The binder covered a largely hydrophobic patch of strands and adjoining loops on a sporulation protein from Bacillota. The surface offered aliphatic side chains, a methionine, a tyrosine and an arginine, along with backbone available for hydrogen bonding.

Target sequence: MTKKLSQVGQDALERLELPVNLAKGVARIELLGNREVYMDRHCGVLAYTTENIDVNGGTVVVRFYGRELRLLVMTGQELRITGVIERIELVE

Starting minibinder, 90 residues long: DEEEEALEVLEEALEALERFEKKLKKVGGVDEESKFMSETVRSMFEELRKAREAIKEGGGDSEAYRREERNKLRVFLKIVKDFKKQFDEQ

In silico complex, binder last:
């Protein structure tokens, strides 16, 4: 069922320029082999080099390590990383 | 003075992103990769504007908060520079 109070709250957040998903859903991470990562509900990129990209996933920081890493897509909610991913750490 | 330097870099990055967006519009932007790049450029413009305003408004905050905001900006500028470099080389 659609919740009218929820819709009003969502509209107010958008009018105040706040990002959606302030309810802090868990970020979703998809790996396509070791060459591409898709992530939604990110809260920003914390480190960016060709060997290391750290992403704020809300409740955890996700650290990607590898070679030739680069950010292919970044929107307010989605990002894609390409390169050779060798290790992923989840840090509280 | 570090804040002023950050603002200058942001303005330069914003101009580079605007030229990049223009190039995307000229090629039509019909394939999926072009749409992703256009959406990424628009998102970067929005984040740069927010960061620019946050730096201007940060005069009353603690030094630790200001340092963290500058670090976020530095990371974001690296991402912007990487996008511009890759686009110019293709």
């Amino acid at each position: 069922m659609t919740k009218k109070l929820s819709q009003v709250g969502q509209d107010a957040l958008e009018r105040l320029e706040l990002p959606v998903n302030l309810a802090k859903g868990v970020a979703r991470i998809e790996l396509l082999g070791n060459r591409e990562v898709y992530m939604d509900r990110h809260c920003g990129v914390l480190a960016y080099t060709t060997e290391n990209i750290d992403v704020n996933g809300g409740t955890v920081v996700v650290r990607f390590y590898g070679r030739e890493l680069r950010l292919l897509v970044m929107t307010g909610q989605e990002l894609r990383i390409t390169g050779v991913i060798e290790r992923i750490e989840l840090v509280e | 003075d570090e804040e002023e330097e950050a603002l200058e870099v942001l303005e330069e990055a914003l101009e580079a992103l605007e030229r990049f967006e223009k190039k995307l519009k000229k090629v039509g932007g019909v394939d999926e990769e072009s749409k992703f790049m256009s959406e990424t450029v628009r998102s970067m413009f929005e984040e740069l504007r927010k960061a620019r305003e946050a730096i201007k408004e940060g005069g009353g905050d603690s030094e630790a908060y200001r340092r963290e905001e500058r670090n976020k900006l530095r990371v974001f500028l690296k991402i912007v520079k990487d996008f511009k470099k890759q686009f110019d080389e293709q």

Two binder helices met this patch. On helix 2, F36 lay against target V73, T40 touched target M74 and hydrogen-bonded to its backbone, and S43 rested on target T75. On helix 3, V75 covered target V45, L46 and A47, F76 met target M74, I79 sat among target V45, Y48 and L71, and F83 lay across target L71 and L72. D82 and Q86 hydrogen-bonded to target Y48 and R70, respectively.

All structures here were computed, so every effect on binding is a prediction, not a measurement. Each trial was compared with the best design up to that point, called the template.

## Trial 1: F36N/F76L

F36N/F76L gave a predicted gain over the starting design. F36 had leaned on target V73, whereas N36 found no consistent partner, and L76 only grazed target M74, against which F76 had packed. Reduced contact does not explain the gain, and neither mutation was tested alone. Both entered the template.

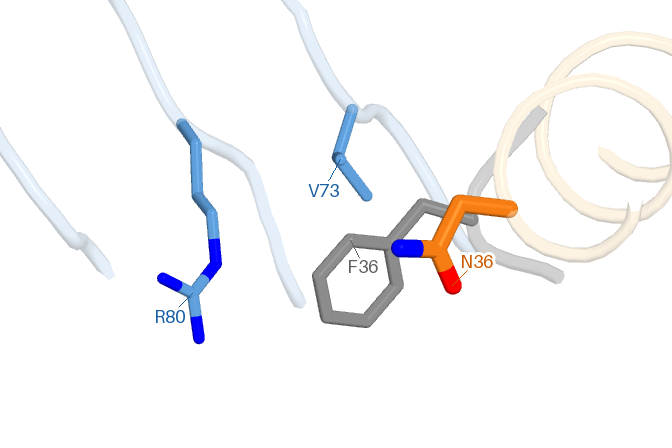
F36N beside target V73 and R80, with the old side chain in gray, the new one in orange and target residues in blue. The close-ups each come from a single predicted structure, whose polar contacts are dashed; the description keeps to bonds found in a majority of the models.

## Trial 2: K78L/F83L

K78L/F83L was predicted to destabilize the complex greatly, and the template was kept. The variant could not be placed reliably on the target. K78 had merely brushed target Y48, while F83 had covered target L71 and L72, so losing the broad aromatic ring was the likelier cause.

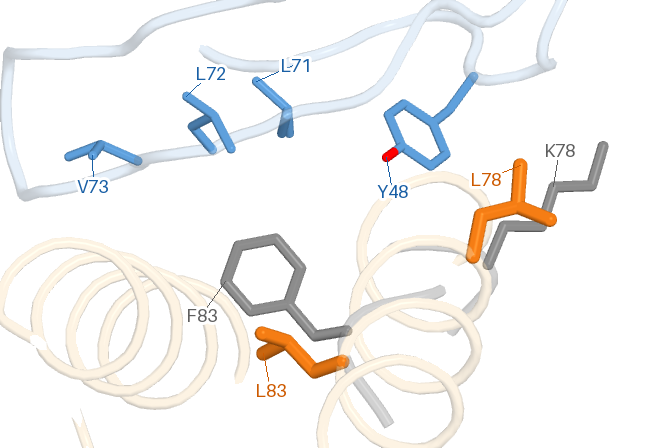
K78L/F83L overlaid on the template's pose, with target Y48, L71, L72 and V73.

## Trial 3: V75G/I79V

V75G/I79V brought a large predicted loss and was dropped. No dependable binding pose emerged. Both mutations removed hydrophobic bulk, from over target V45, L46 and A47 in the first case and from among target V45, Y48 and L71 in the second. That probably left gaps, and the flexible glycine may also have weakened helix 3.

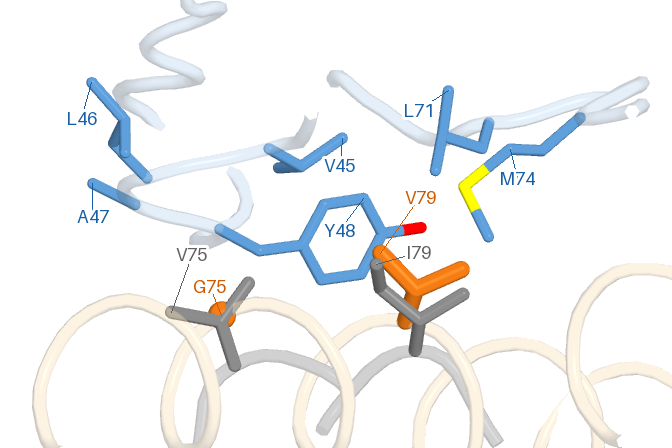
V75G/I79V on the template's pose, near target V45, L46, A47, Y48 and L71.

## Trial 4: T40V/N71T/I79F

T40V/N71T/I79F was far inferior by the score and was not retained. Its placement was uncertain. Valine resembles threonine in shape but lacks the hydroxyl that could bond to the backbone of target M74, and phenylalanine may have crowded the space that I79 had filled. Binder N71 had only skimmed target L46, making its mutation a weaker suspect.

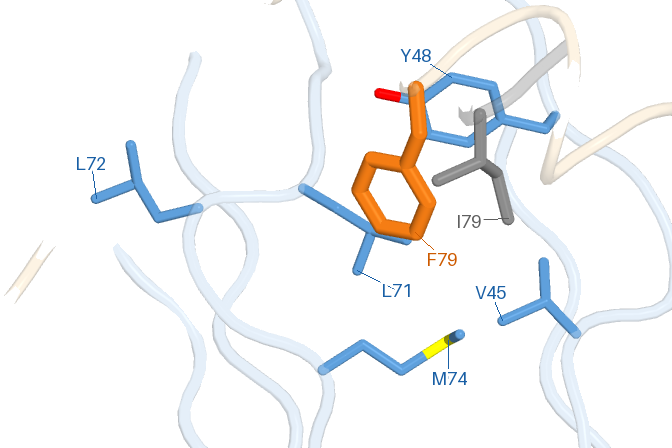
I79F superimposed on the template's pose, among target V45, Y48 and L71.

## Trial 5: V75R/I79M/D82E

V75R/I79M/D82E was expected to hurt badly, so the template stood. With no trustworthy pose, only the old contacts offered clues. Arginine brought a long, charged side chain to a nonpolar contact, methionine replaced a branched shape with a flexible one, and the extra length of glutamate may have upset the hydrogen bond to target Y48.

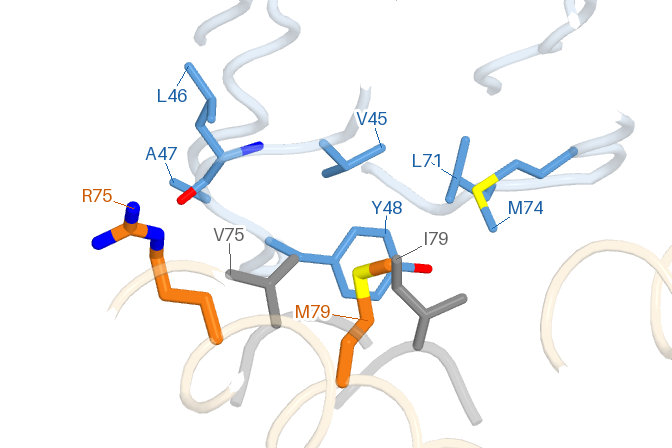
V75R/I79M laid onto the template's pose, facing target V45, L46, A47, Y48 and L71.

## Trial 6: T40W/S43Y

T40W/S43Y produced a predicted loss and was set aside. In the template, T40 and S43 both hydrogen-bonded to the backbone of target M74. W40 still touched that residue and Y43 spread over target M74, T75 and G76, but both bonds vanished. F83 also lost hold of target L71 and L72, suggesting that bulk on helix 2 disturbed the seating of helix 3.

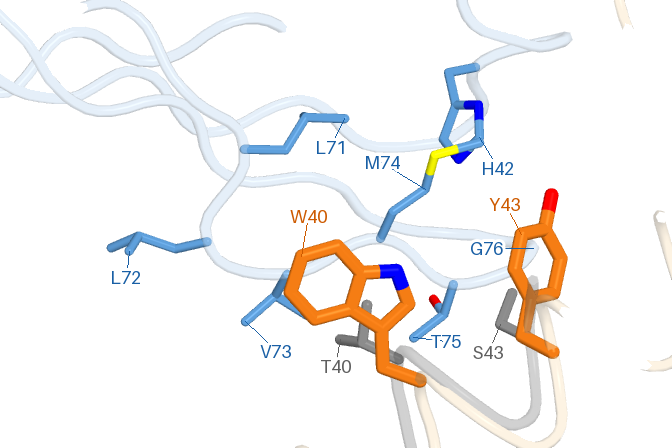
T40W/S43Y with the target stretch from L71 to G76.

## Trial 7: V27A/F83D

V27A/F83D led to a large predicted loss, and neither mutation was kept. The variant had no convincing position on the target. V27, on helix 1, had made no lasting contact, which pointed toward F83D. A short, charged aspartate would be a poor substitute for a ring lying on target L71 and L72, since burying a charge means giving up its water.

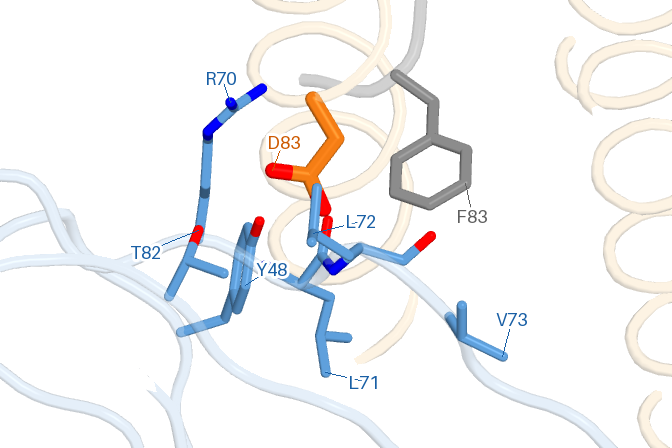
F83D placed on the template's pose, near target R70, L71, L72 and V73.

## Trial 8: V75I/K78E

V75I/K78E was inferior by the score, leaving the template unchanged. Although larger than valine, I75 retained only target V45 and L46 and lost A47, perhaps because it fitted less neatly. E78 stayed at the fringe of target Y48, as lysine had, but the charge reversal could also have contributed.

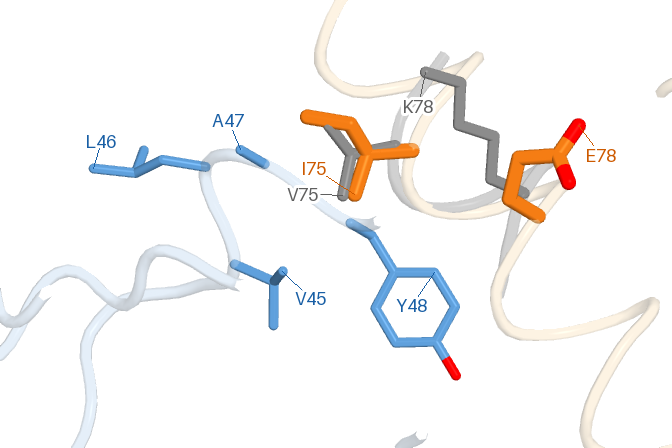
V75I/K78E alongside target V45, L46, A47 and Y48.

## Trial 9: S43N/Q86D

S43N/Q86D was predicted to destabilize the complex and was discarded. D86 formed a salt bridge with target R70 in place of glutamine's hydrogen bond and packing. N43 gave up the bond to the backbone of target M74 and made only glancing contact with target L16, M74 and T75. The new charge pair apparently did not make up for what was lost.

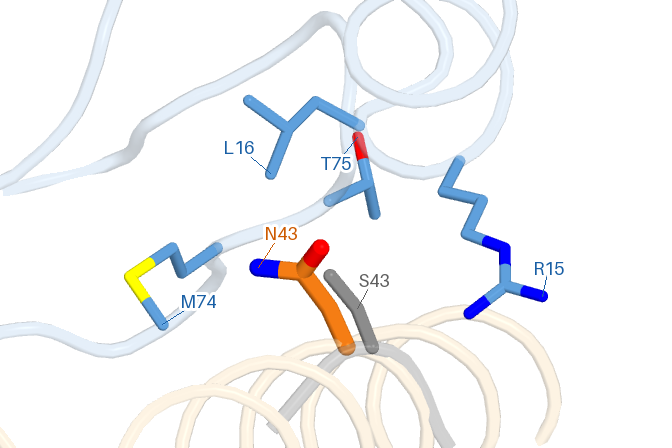
S43N near target R15, L16, M74 and T75, with the old binder laid onto the new pose.

## Trial 10: S43T/A51I

S43T/A51I was superior by the score and became the template. T43 kept a hydroxyl and still rested on target T75, although serine's bond to the backbone of target M74 was absent in this model. I51 made no steady contact. Target M74 gained packing from binder I79 and lost it from binder M44. A subtle repacking may have helped, but the contacts gave no clear explanation.

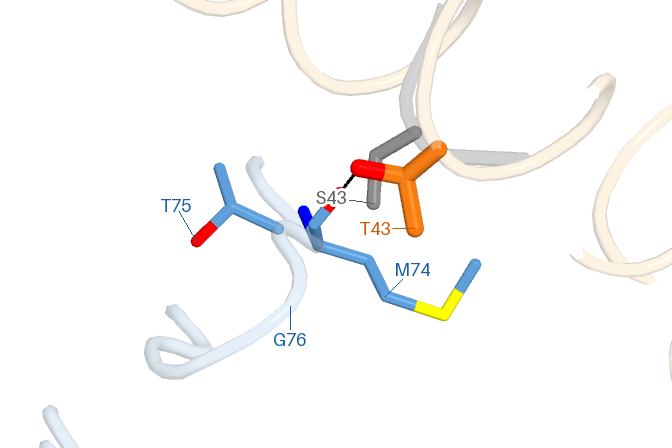
S43T next to target M74, T75 and G76.

## Trial 11: E39I/F83D

E39I/F83D was expected to hurt severely and was not adopted. No reliable complex was obtained. E39 had been only in light touch with target M74 and T75, whereas F83D again removed the ring from target L71 and L72. The resemblance to trial 7 cast suspicion on the aspartate.

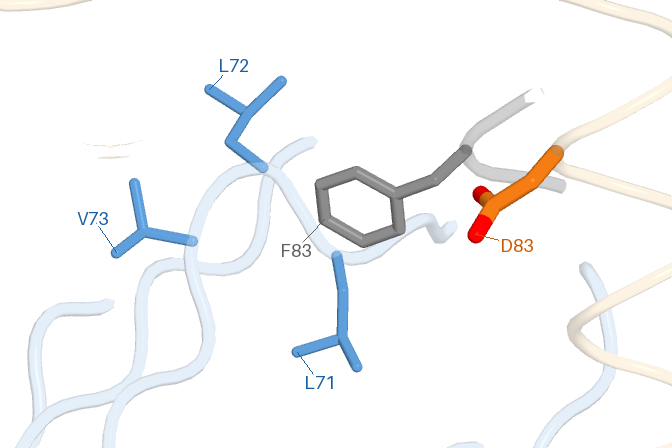
F83D overlaid on the template's pose, with target L71, L72 and V73.

## Trial 12: E39I/E53R/Q86H

E39I/E53R/Q86H was predicted to stabilize the complex, and all three mutations were carried forward. I39 settled against target V73 and T75, turning a marginal charged position into a nonpolar contact. H86 stayed against target R70 without the bond that Q86 had by then made to the backbone of target L71, and R53 had no regular partner. The new packing at I39 plausibly contributed, even as T40 and I79 stopped packing against target M74, but its effect was not isolated.

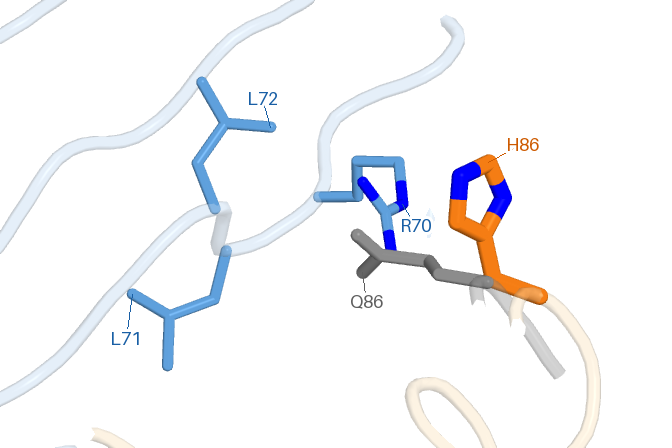
Q86H beside target R70, L71 and L72.

## Trial 13: I79A/H86L

I79A/H86L caused a large predicted loss, and the template remained. The binding pose became uncertain. Alanine was probably too short to span target V45, Y48 and L71 as isoleucine had, while leucine removed a polar ring from beside target R70.

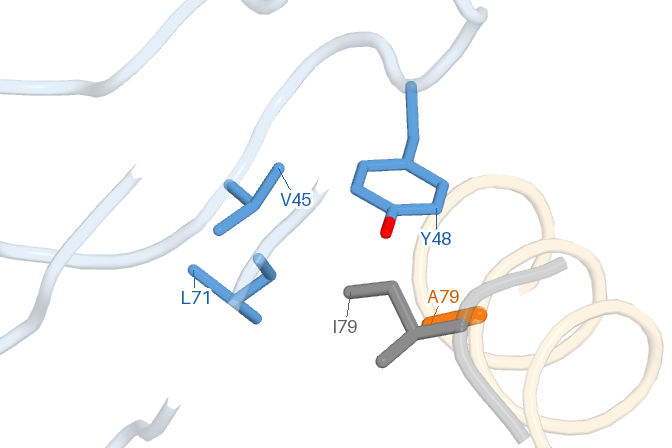
I79A on the template's pose, among target V45, Y48 and L71.

## Trial 14: N36M/T43I

N36M/T43I proved far inferior by the score and was rejected. In this template N36 touched target V73, and M36 did the same. T43 now both packed against target M74 and bonded to its backbone, but I43 kept only the contact with target T75. Binder I39 also parted from target V73. Losing the small hydroxyl side chain was a plausible cause, consistent with trials 6 and 9.

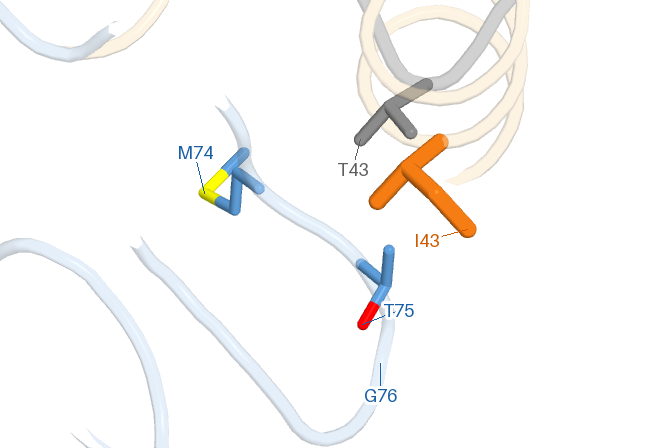
T43I facing target M74, T75 and G76.

## Trial 15: K78I/F83Y

K78I/F83Y was predicted to destabilize the complex strongly and was left behind. I78 gained packing against target Y48, while Y83 exchanged the ring's contacts with target L71 and L72 for a hydrogen bond to the backbone of L71. The binder shifted, separating I79 from target V45 and L71, and I39 from target V73. Satisfying the added hydroxyl may have cost hydrophobic fit across both helices.

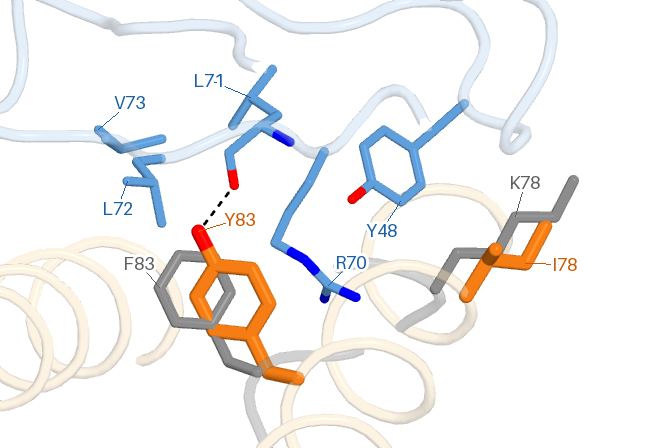
K78I/F83Y with target Y48, R70, L71, L72 and V73.

## Trial 16: G29L/E46K/F83D

For G29L/E46K/F83D the predicted loss was large, and the template held. The variant found no credible pose. Neither binder G29, in a loop, nor binder E46, on helix 2, had steadily engaged the target. Replacing a loop glycine can strain a fold, but aspartate opposite target L71 and L72 was again the simplest explanation.

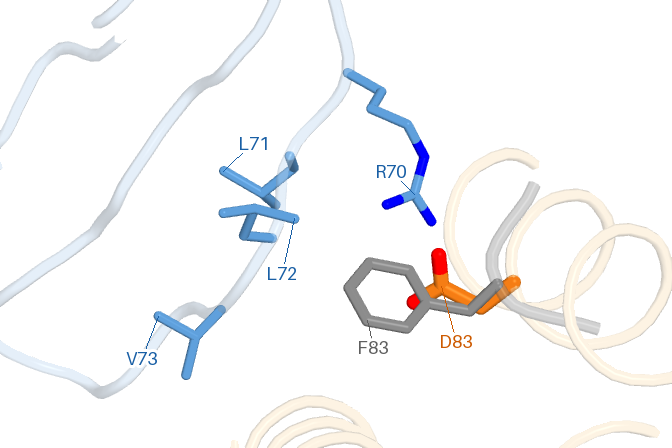
F83D superimposed on the template's pose, beside target R70, L71, L72 and V73.

## Trial 17: M44I/R66Q

M44I/R66Q was expected to help, and both mutations joined the template. Binder M44 had scarcely reached target M74, whereas I44 packed against it. Binder position 66 had no persistent contact before or after. The more rigid, branched isoleucine may have offered the target methionine a better surface, though an indirect effect of R66Q remained possible.

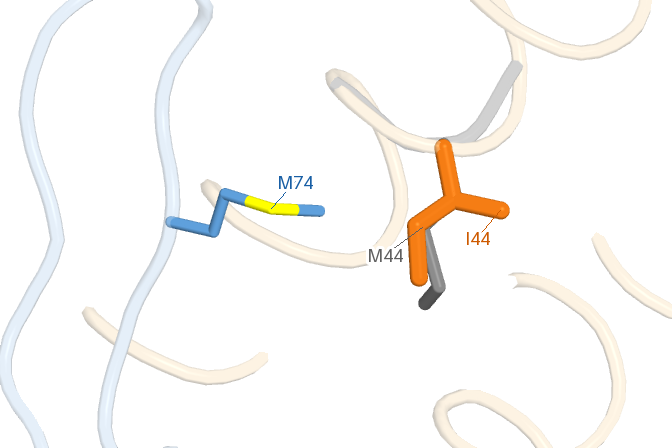
M44I next to target M74.

## Trial 18: E46K/E89A

E46K/E89A left predicted binding essentially unchanged and was not taken up. Neither binder position held a steady target contact with either side chain, in keeping with a neutral result. I44 lost its packing against target M74 without evident cost, a reason for caution in crediting that contact for the previous gain.

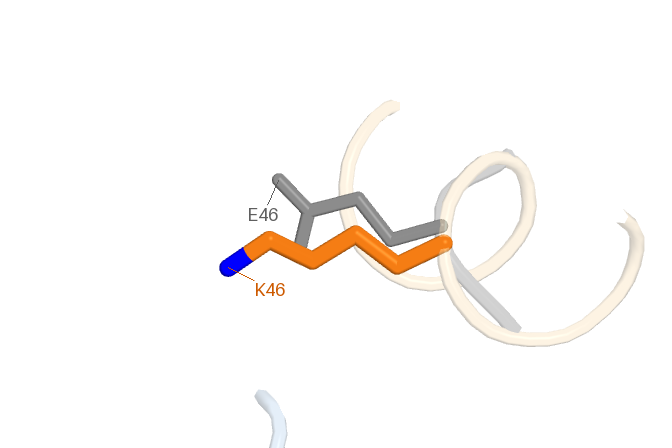
E46K on the binder, with no target residue near enough to be drawn.

## Trial 19: E3R/F83D

E3R/F83D was far inferior by the score, and the template was retained. The variant could not be positioned with confidence. E3, on helix 1, had no stable contact with the target. Every variant containing F83D suffered a large predicted loss whatever accompanied it, strongly suggesting that the ring on target L71 and L72 mattered.

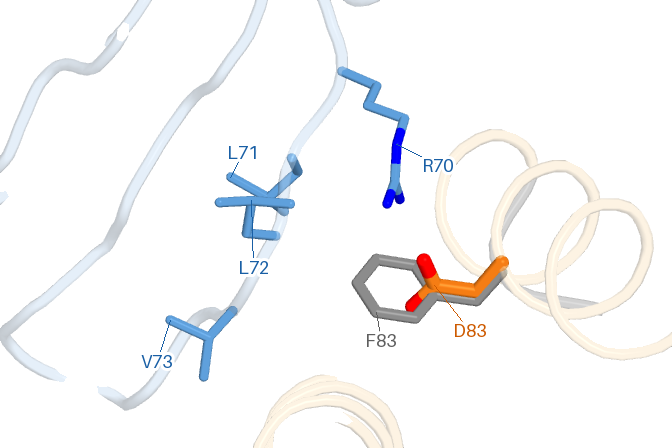
F83D laid onto the template's pose, with target R70, L71, L72 and V73.

## The resulting design

The best design came from trial 17: DEEEEALEVLEEALEALERFEKKLKKVGGVDEESKNMSITVRTIFEELRKIRRAIKEGGGDSEAYQREERNKLRVLLKIVKDFKKHFDEQ

It carried F36N/E39I/S43T/M44I/A51I/E53R/R66Q/F76L/Q86H, was far superior to the start by the score, and had a confidently modeled interface.

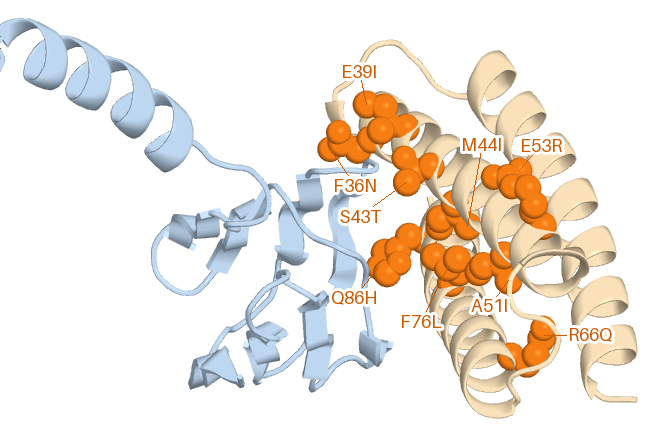
The whole final complex, with the target in pale blue, the binder in pale orange and side chains that differ from the start as orange spheres.

## What the predictions favored

On helix 3, the predictions favored keeping a closely fitted hydrophobic row: V75 on target V45 and L46, I79 among target V45, Y48 and L71, and F83 on target L71 and L72. Every variant that altered this row fared worse, although each also carried other mutations. Beside it, polar D82 and H86 both packed against and hydrogen-bonded to their partners, target Y48 and R70.

On helix 2, they favored small hydroxyl side chains at positions 40 and 43, where both threonines bonded to the backbone of target M74 in the final model. Around them, N36 and I39 met target V73, and I44 met target M74. Branched nonpolar residues appeared to suit positions 39 and 44, though neither was tested alone.

The predictions argued against aspartate, leucine or tyrosine at binder position 83, against shrinking, enlarging or reshaping positions 75 and 79, and against bulky or hydroxyl-free residues at 40 and 43. They also disfavored designs that gained a salt bridge or hydrogen bond while giving up established packing.